Engineer: The target is a bacterial DUF3334 family protein: MANQTIDQVARLFCQATKKTLDKSTGKSLKYANTLQDIPKVSLKPAVGCFVQFNGDYNGLVIMNFSAGAAMELYRSYMLTMGMPESELANDYTSAEVVDTIGEMTNQIMGRALRMVESNYELSSNMGQPKAIALNSAITLTPESEYQVSRRLSFSLETHRFYMELSLERTEFIAMK

The starting minibinder is: DEEEELIKKIIKEVLKLAKEVIDFFKDYRRNSGTIKSVTIEIEADLQNAKTGSTKTLIFKFIIR

The predicted pose of the binder on its target:
Amino acid sequence: MANQTIDQVARLFCQATKKTLDKSTGKSLKYANTLQDIPKVSLKPAVGCFVQFNGDYNGLVIMNFSAGAAMELYRSYMLTMGMPESELANDYTSAEVVDTIGEMTNQIMGRALRMVESNYELSSNMGQPKAIALNSAITLTPESEYQVSRRLSFSLETHRFYMELSLERTEFIAMK
Amino acid sequence: DEEEELIKKIIKEVLKLAKEVIDFFKDYRRNSGTIKSVTIEIEADLQNAKTGSTKTLIFKFIIR
């Protein structure tokens, strides 16, 4: 029961990510959904983005990008926006890349939460995304007996990136 | 020496990163009804360019 609920939410978050990034990059994002519980989140050097959301249901999203993935997304986003290739940043640590990842995450989460509300009539509000360039590996281990987690995997063209989704255990009945 | 200066630089960079992550997870923990604590472990690799040797520094922070 509880695992089915997070899998339903995870499917909507995958769809929201694809719909958002297909539009903003002009490409076709691919995704695979893993059903593994994740007791901790490991971020390697590149870019992380953290978003919490609270309301009828509460949770955390951690976006997890390698340097290649962050640059691939940044370039595709900016070129679609009309930025000349000669003006693009070349380093994932630049504010331009990090801010773009933050904006993409904001758009993804906004759509994801609206899709959950449309499908399940549950409302949650996101906090401000926190995008951070990482120069060190970080492991995050929350202590809770009431959370379930999933890693969602995506690729645009070459590089993979991940959304680590955690929900506080919620009991809600699917409307569909 | 050069290794000592490299270690000091890495510590400064790790503490700066840690502050940003800790600030987020303090807020997350405050807003959560079910999180008892969050452990943040930061692993930084030190490579000596002259010898090629590698040392790993581990920093652990607990938000209660």
């Amino acid at each position: 029961m509880a695992n089915q609920t997070i899998d339903q939410v995870a499917r909507l978050f995958c769809q929201a990510t694809k719909k958002t990034l297909d539009k903003s990059t002009g490409k076709s994002l691919k995704y695979a959904n893993t059903l593994q519980d994740i007791p901790k989140v490991s971020l390697k050097p590149a870019v992380g983005c953290f978003v919490q959301f609270n309301g009828d249901y509460n949770g955390l999203v951690i976006m997890n990008f390698s340097a290649g993935a962050a640059m691939e997304l940044y370039r595709s986003y900016m070129l679609t926006m009309g930025m000349p290739e000669s003006e693009l940043a070349n380093d994932y640590t630049s504010a331009e890349v990090v801010d773009t990842i933050g904006e993409m995450t904001n758009q993804i989460m906004g759509r994801a939460l609206r899709m959950v509300e449309s499908n399940y009539e549950l409302s949650s509000n996101m906090g401000q995304p926190k995008a951070i360039a990482l120069n060190s590996a970080i492991t995050l281990t929350p202590e809770s007996e009431y959370q379930v987690s999933r890693r969602l995997s995506f690729s645009l063209e070459t590089h993979r990136f991940y959304m680590e989704l955690s929900l506080e255990r919620t009991e809600f009945i699917a409307m569909k | 020496d050069e290794e000592e200066e490299l270690i000091k630089k890495i510590i400064k960079e790790v503490l700066k990163l840690a502050k940003e992550v800790i600030d987020f997870f303090k807020d997350y923990r405050r807003n959560s009804g079910t999180i008892k604590s969050v452990t943040i472990e930061i692993e930084a690799d030190l490579q000596n360019a002259k010898t090629g040797s590698t040392k790993t520094l581990i920093f652990k922070f607990i938000i209660r």

Analyst: All structures and binding changes here come from a model's prediction for each variant, not from measurement.

Engineer: With the starting binder as the template, what does E13K/L17K/Y28E do?

Analyst: It gives a large predicted loss. In the binder's helix, Leu17 rests against target Leu134 and Ile138, Tyr28 meets target Gln52, Leu60 and Gln147, and Glu13 grazes target Asn135. The new design cannot be placed reliably. Putting charges against nonpolar side chains is a plausible cause, but no edit is isolated.

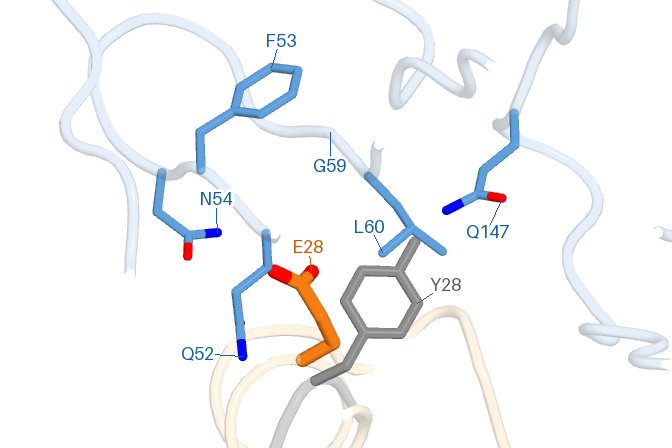
Y28E laid onto the earlier pose, with the old side chain gray, the new one orange, and target residues including Gln52, Leu60 and Gln147 blue. Each close-up shows one of several predicted models, with close polar atoms joined by dashes; the text counts only contacts that most of the models share.

Engineer: What about F24Y/E43F?

Analyst: Another large predicted loss, with no dependable pose. The binder's helical Phe24 sits against target Phe50, Val51 and Leu60, a greasy patch that may not accommodate a hydroxyl. Binder Glu43 pairs with target Ala137 through its strand backbone, so that contact says little about replacing its side chain.

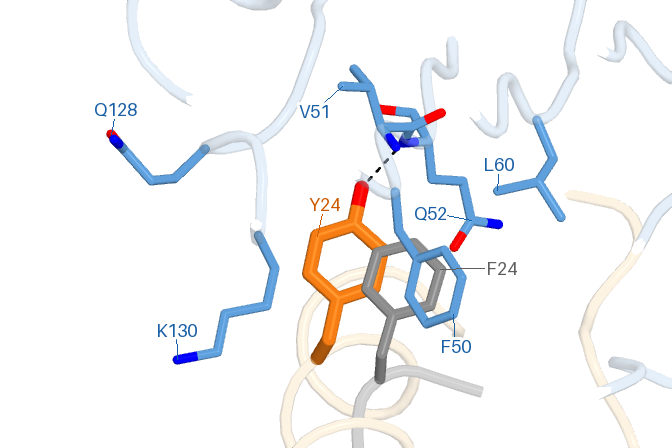
F24Y beside target Phe50, Val51, Leu60 and Lys130.

Engineer: How does F24L/D27E/T34S fare?

Analyst: The predicted loss is large. In the template, Asp27 hydrogen-bonds to target Gln52, while loop residue Thr34 bonds to target Ser144 and Glu168 and leans on Tyr146. Altering both along with Phe24 may disturb helix and loop together, though the new pose is too uncertain to tell.

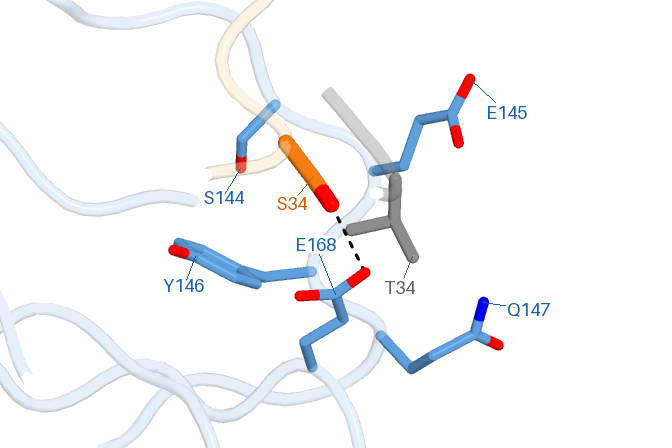
T34S near target Ser144, Tyr146 and Glu168.

Engineer: And just F24L/T34S?

Analyst: Still a large predicted loss, even with Asp27 retained. The binder shifts: Leu24 leaves the nonpolar patch for target Lys130, and Ser34 only brushes target Glu145 and Glu168. Binder Glu20 also loses its salt bridge to that lysine.

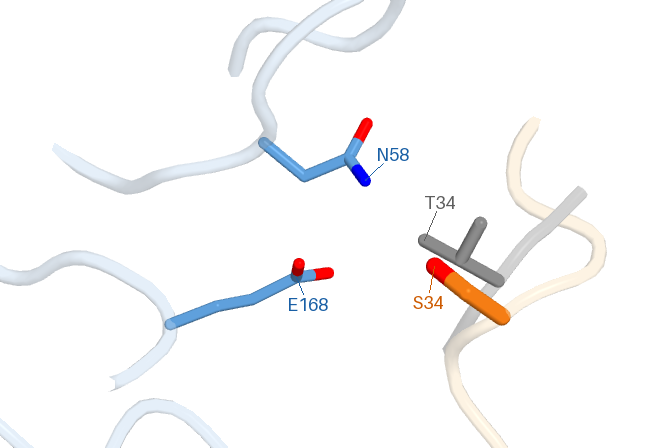
T34S near target Asn58 and Glu168, with the old binder laid onto the new pose.

Engineer: What happens with D27Y/Y28F/S37R?

Analyst: That design takes a large predicted loss. Binder Tyr27 bonds to target Lys130 instead of Gln52, and Phe28, lacking a hydroxyl, drops the bond to target Gln147. On the binder's strand, Arg37 gains a salt bridge to target Glu143, but Glu20 loses its own to Lys130. The new contacts apparently do not make up for the original polar network.

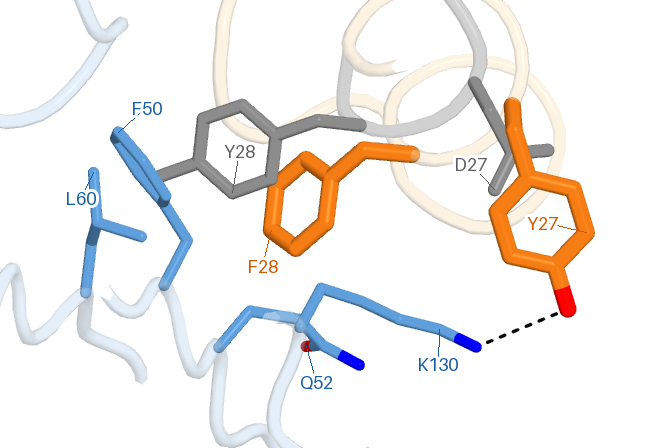
Y28F and D27Y near target Phe50, Gln52, Leu60 and Lys130, with the old binder laid onto the new pose.

Engineer: What comes of F24L/T34S/A44T?

Analyst: A large predicted loss, as without A44T. Binder Leu24 reaches target Phe50 and Lys130 but not Val51 or Leu60, and Ser34 keeps only a backbone bond to target Ser144. Binder Asp27 and Asn31 both release target Gln52. Position 44 skims target Ser136 with either side chain.

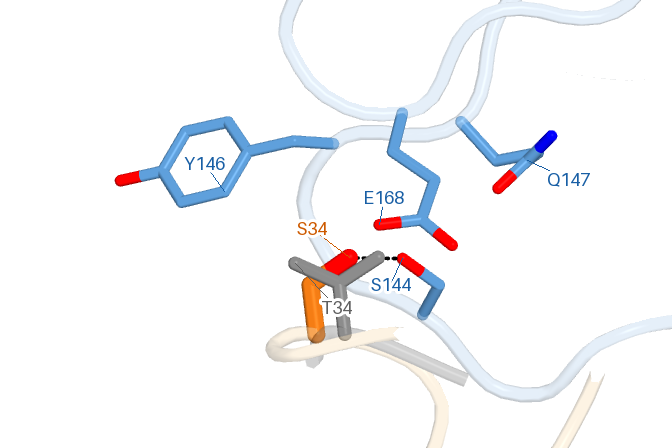
T34S among target Ser144, Tyr146, Gln147 and Glu168.

Engineer: How about I35V/A44K?

Analyst: This brings a predicted gain and becomes the template. Lys44, on the binder's strand, hydrogen-bonds to the backbone of target Asn135, which alanine's methyl group cannot do. In the binder's loop, Ile35 lay against target Gln147, whereas the shorter valine makes only glancing contact. The new bond is a plausible source of the gain, but the edits are not separated.

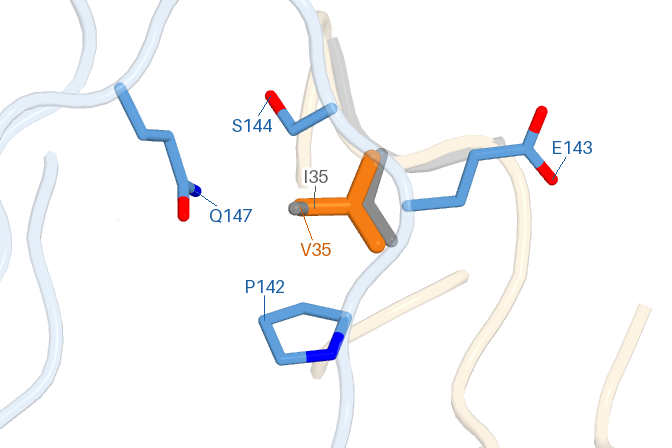
I35V beside target Pro142, Glu143, Ser144 and Gln147.

Engineer: On that template, what does F24L/S32H do?

Analyst: It produces a large predicted loss. Binder His32 keeps serine's bond to target Glu168 and adds one to Asn54. Leu24, however, trades target Val51, Gln52 and Leu60 for Lys130 and Ile132, and binder Glu20 loses its salt bridge. Leucine probably cannot cover the surface that the flat ring spans.

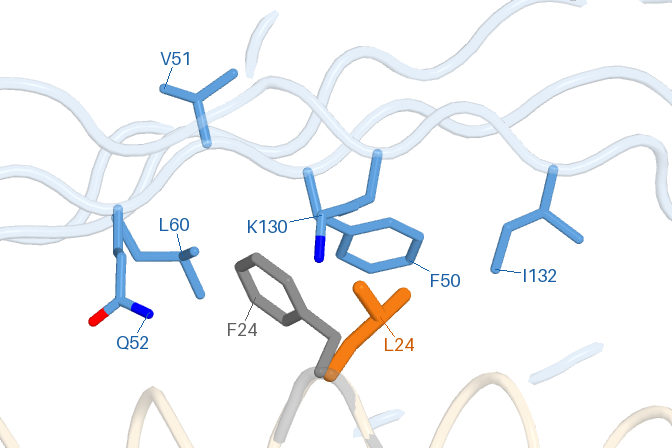
F24L among target Phe50, Val51, Gln52, Leu60, Lys130 and Ile132.

Engineer: And F24L/F25L/T39I?

Analyst: A predicted loss, though a less severe one. Both phenylalanines in this pair of binder positions touch target Leu60, and neither leucine does, although both still reach Phe50. Binder Ile39 preserves the backbone pairing with target Thr141, which points toward thinner helix packing as the cause.

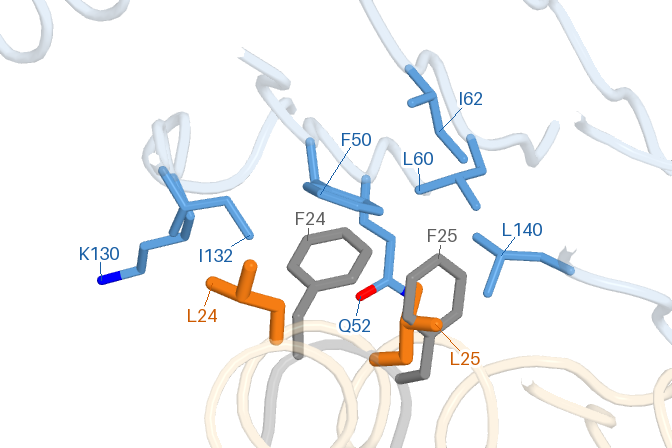
F24L and F25L near target Phe50, Leu60, Ile132 and Leu140.

Engineer: What is the result for L17M/N31Q/S32H?

Analyst: A predicted gain, so all three edits join the template. Binder Leu17 was contacting target Ile138; the longer, flexible methionine also reaches Leu134 and Asn135, and binder Glu13 gains a backbone bond to that asparagine. His32, whose ring can donate and accept hydrogen bonds, links target Gln52 and Asn54 as well as Glu168. Gln31 gives up asparagine's bond to target Gln52, so the other two edits look the likelier contributors.

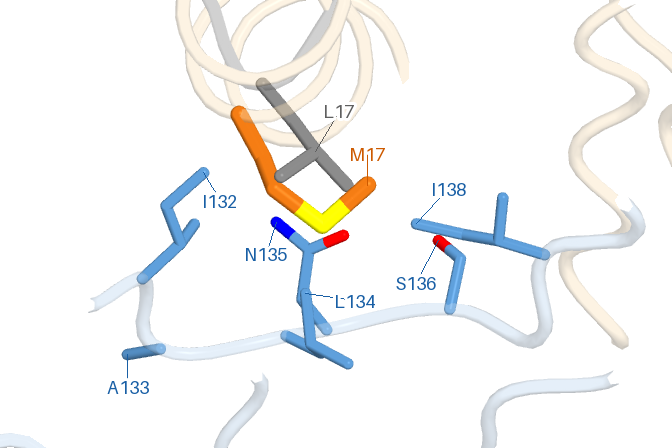
L17M beside target Leu134, Asn135 and Ile138.

Engineer: From there, how does M17S/H32Q/E41I fare?

Analyst: It shows a large predicted loss. Little Ser17 hardly reaches the target surface that methionine covered. Binder Gln32 holds target Asn54 but loses the bonds to Gln52 and Glu168, while Ile41 keeps its backbone pairing with target Thr139. Either of the first two edits could explain the result.

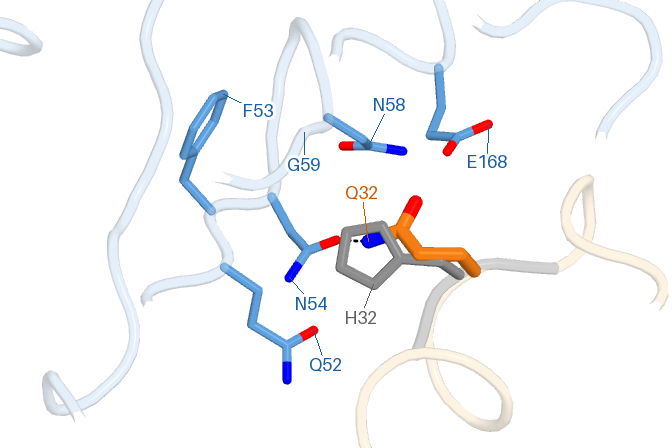
H32Q near target Gln52, Asn54, Asn58 and Glu168.

Engineer: What about F24L/Q31N?

Analyst: The outcome is a large predicted loss. Binder Asn31 recovers its bond to target Gln52, but Leu24 again abandons target Val51, Gln52 and Leu60. Further along the helix, Glu13 and Met17 let go of target Asn135. A restored hydrogen bond seems poor compensation for the ring.

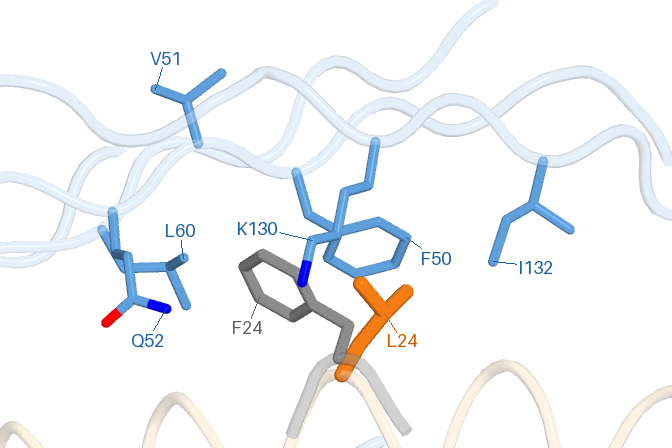
F24L with target Phe50, Val51, Gln52 and Leu60.

Engineer: And F24L/F25M/R64Q?

Analyst: That gives a predicted loss. Binder Met25 retains target Phe50 and Leu140, but neither it nor Leu24 reaches Leu60. Binder position 64 has no lasting contact before or after. Both designs that pair F24L with a replacement at 25 lose less than the other Leu24 designs so far, which the contacts do not explain.

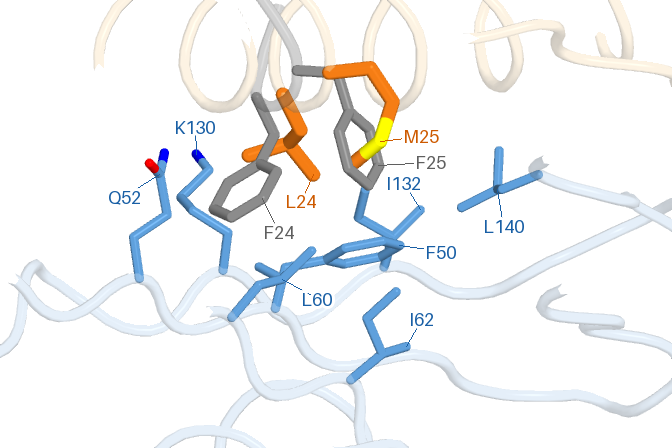
F24L and F25M beside target Phe50, Leu60 and Leu140.

Engineer: What does F24L/A49P give?

Analyst: A large predicted loss. Binder Leu24 contacts only target Phe50 and Lys130, and new bonds from Lys44 to target Asn135 and Ser136 do not rescue the design. Binder loop position 49 makes no consistent contact either way, so the missing ring is the likelier cause, although proline could strain the loop.

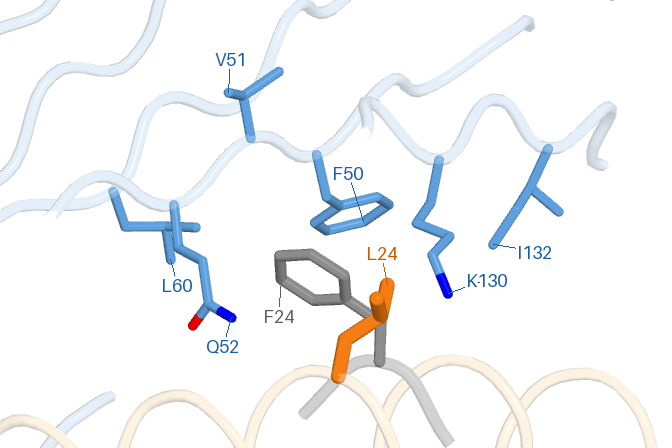
F24L near target Phe50, Leu60, Lys130 and Ile132.

Engineer: How about F24L/Q47K?

Analyst: Again the predicted loss is large, and the binder has no reliable placement. Its strand residue Gln47 has no stable target contact in the template, so suspicion falls on F24L, though an effect of the added charge cannot be excluded.

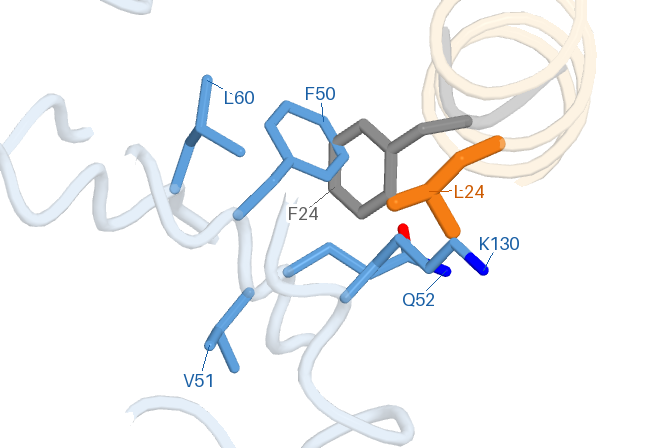
F24L alongside target Phe50, Val51, Gln52, Leu60 and Lys130.

Engineer: What happens with F25M/Q31N?

Analyst: Predicted binding is essentially unchanged, and the template stays. Binder Met25 keeps target Leu140 but loses Phe50 and Leu60, while Asn31 bonds to target Gln52 and Asn54, which glutamine only skimmed. Either both edits are tolerated, or the extra bonds offset the reduced packing.

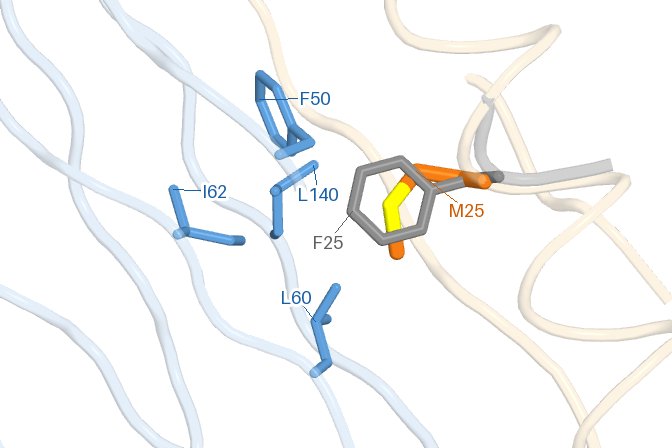
F25M among target Phe50, Leu60, Ile62 and Leu140.

Engineer: And M17L/F25M/Q31N?

Analyst: Here there is a large predicted loss. Only M17L distinguishes this design from the previous one, which isolates its effect in this background. Binder Leu17 still meets target Leu134 and Ile138 but not Asn135, and binder Glu13 and Lys44 both lose their bonds to that asparagine. Unbranched methionine may let this end of the interface settle more closely.

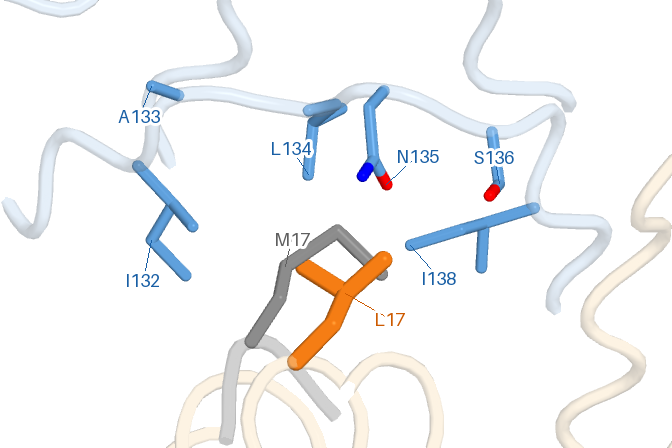
M17L beside target Leu134, Asn135, Ser136 and Ile138.

Engineer: Which design is best overall?

Analyst: The one carrying L17M/N31Q/S32H/I35V/A44K, a large predicted gain over the start, with a confidently modelled interface: DEEEELIKKIIKEVLKMAKEVIDFFKDYRRQHGTVKSVTIEIEKDLQNAKTGSTKTLIFKFIIR

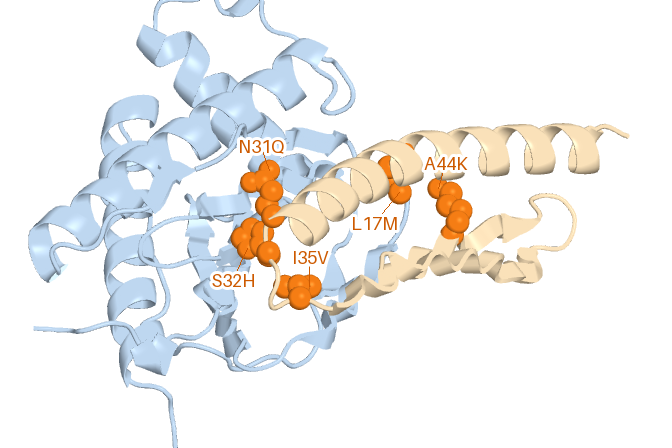
The whole final complex, with the target pale blue, the binder pale orange, and side chains that differ from the start as orange spheres.

Engineer: What does this target want from a binder?

Analyst: The predictions favor a strand that pairs with the target's backbone from Ala137 to Glu143, with nonpolar binder Val38, Ile40 and Ile42 against target Pro142, Leu140 and Ile138. A long hydrogen-bond donor at binder 44 may help by reaching target Asn135.

On the binder's helix, they favor methionine at 17, against target Leu134, Asn135 and Ile138, and phenylalanine at 24, over target Phe50, Val51 and Leu60. Every design replacing Phe24 loses, though none changes it alone. Binder positions 25 and 31 appear more forgiving, accepting methionine and asparagine together.

Around that core, they favor polar partners: binder Glu20 for target Lys130, Asp27 for Gln52, Tyr28 for Gln147, and His32 and Thr34 for Glu168. They argue against leucine or tyrosine at 24, against short, branched or charged residues at 17, and against gaining peripheral contacts at the expense of the central packing and its surrounding hydrogen bonds.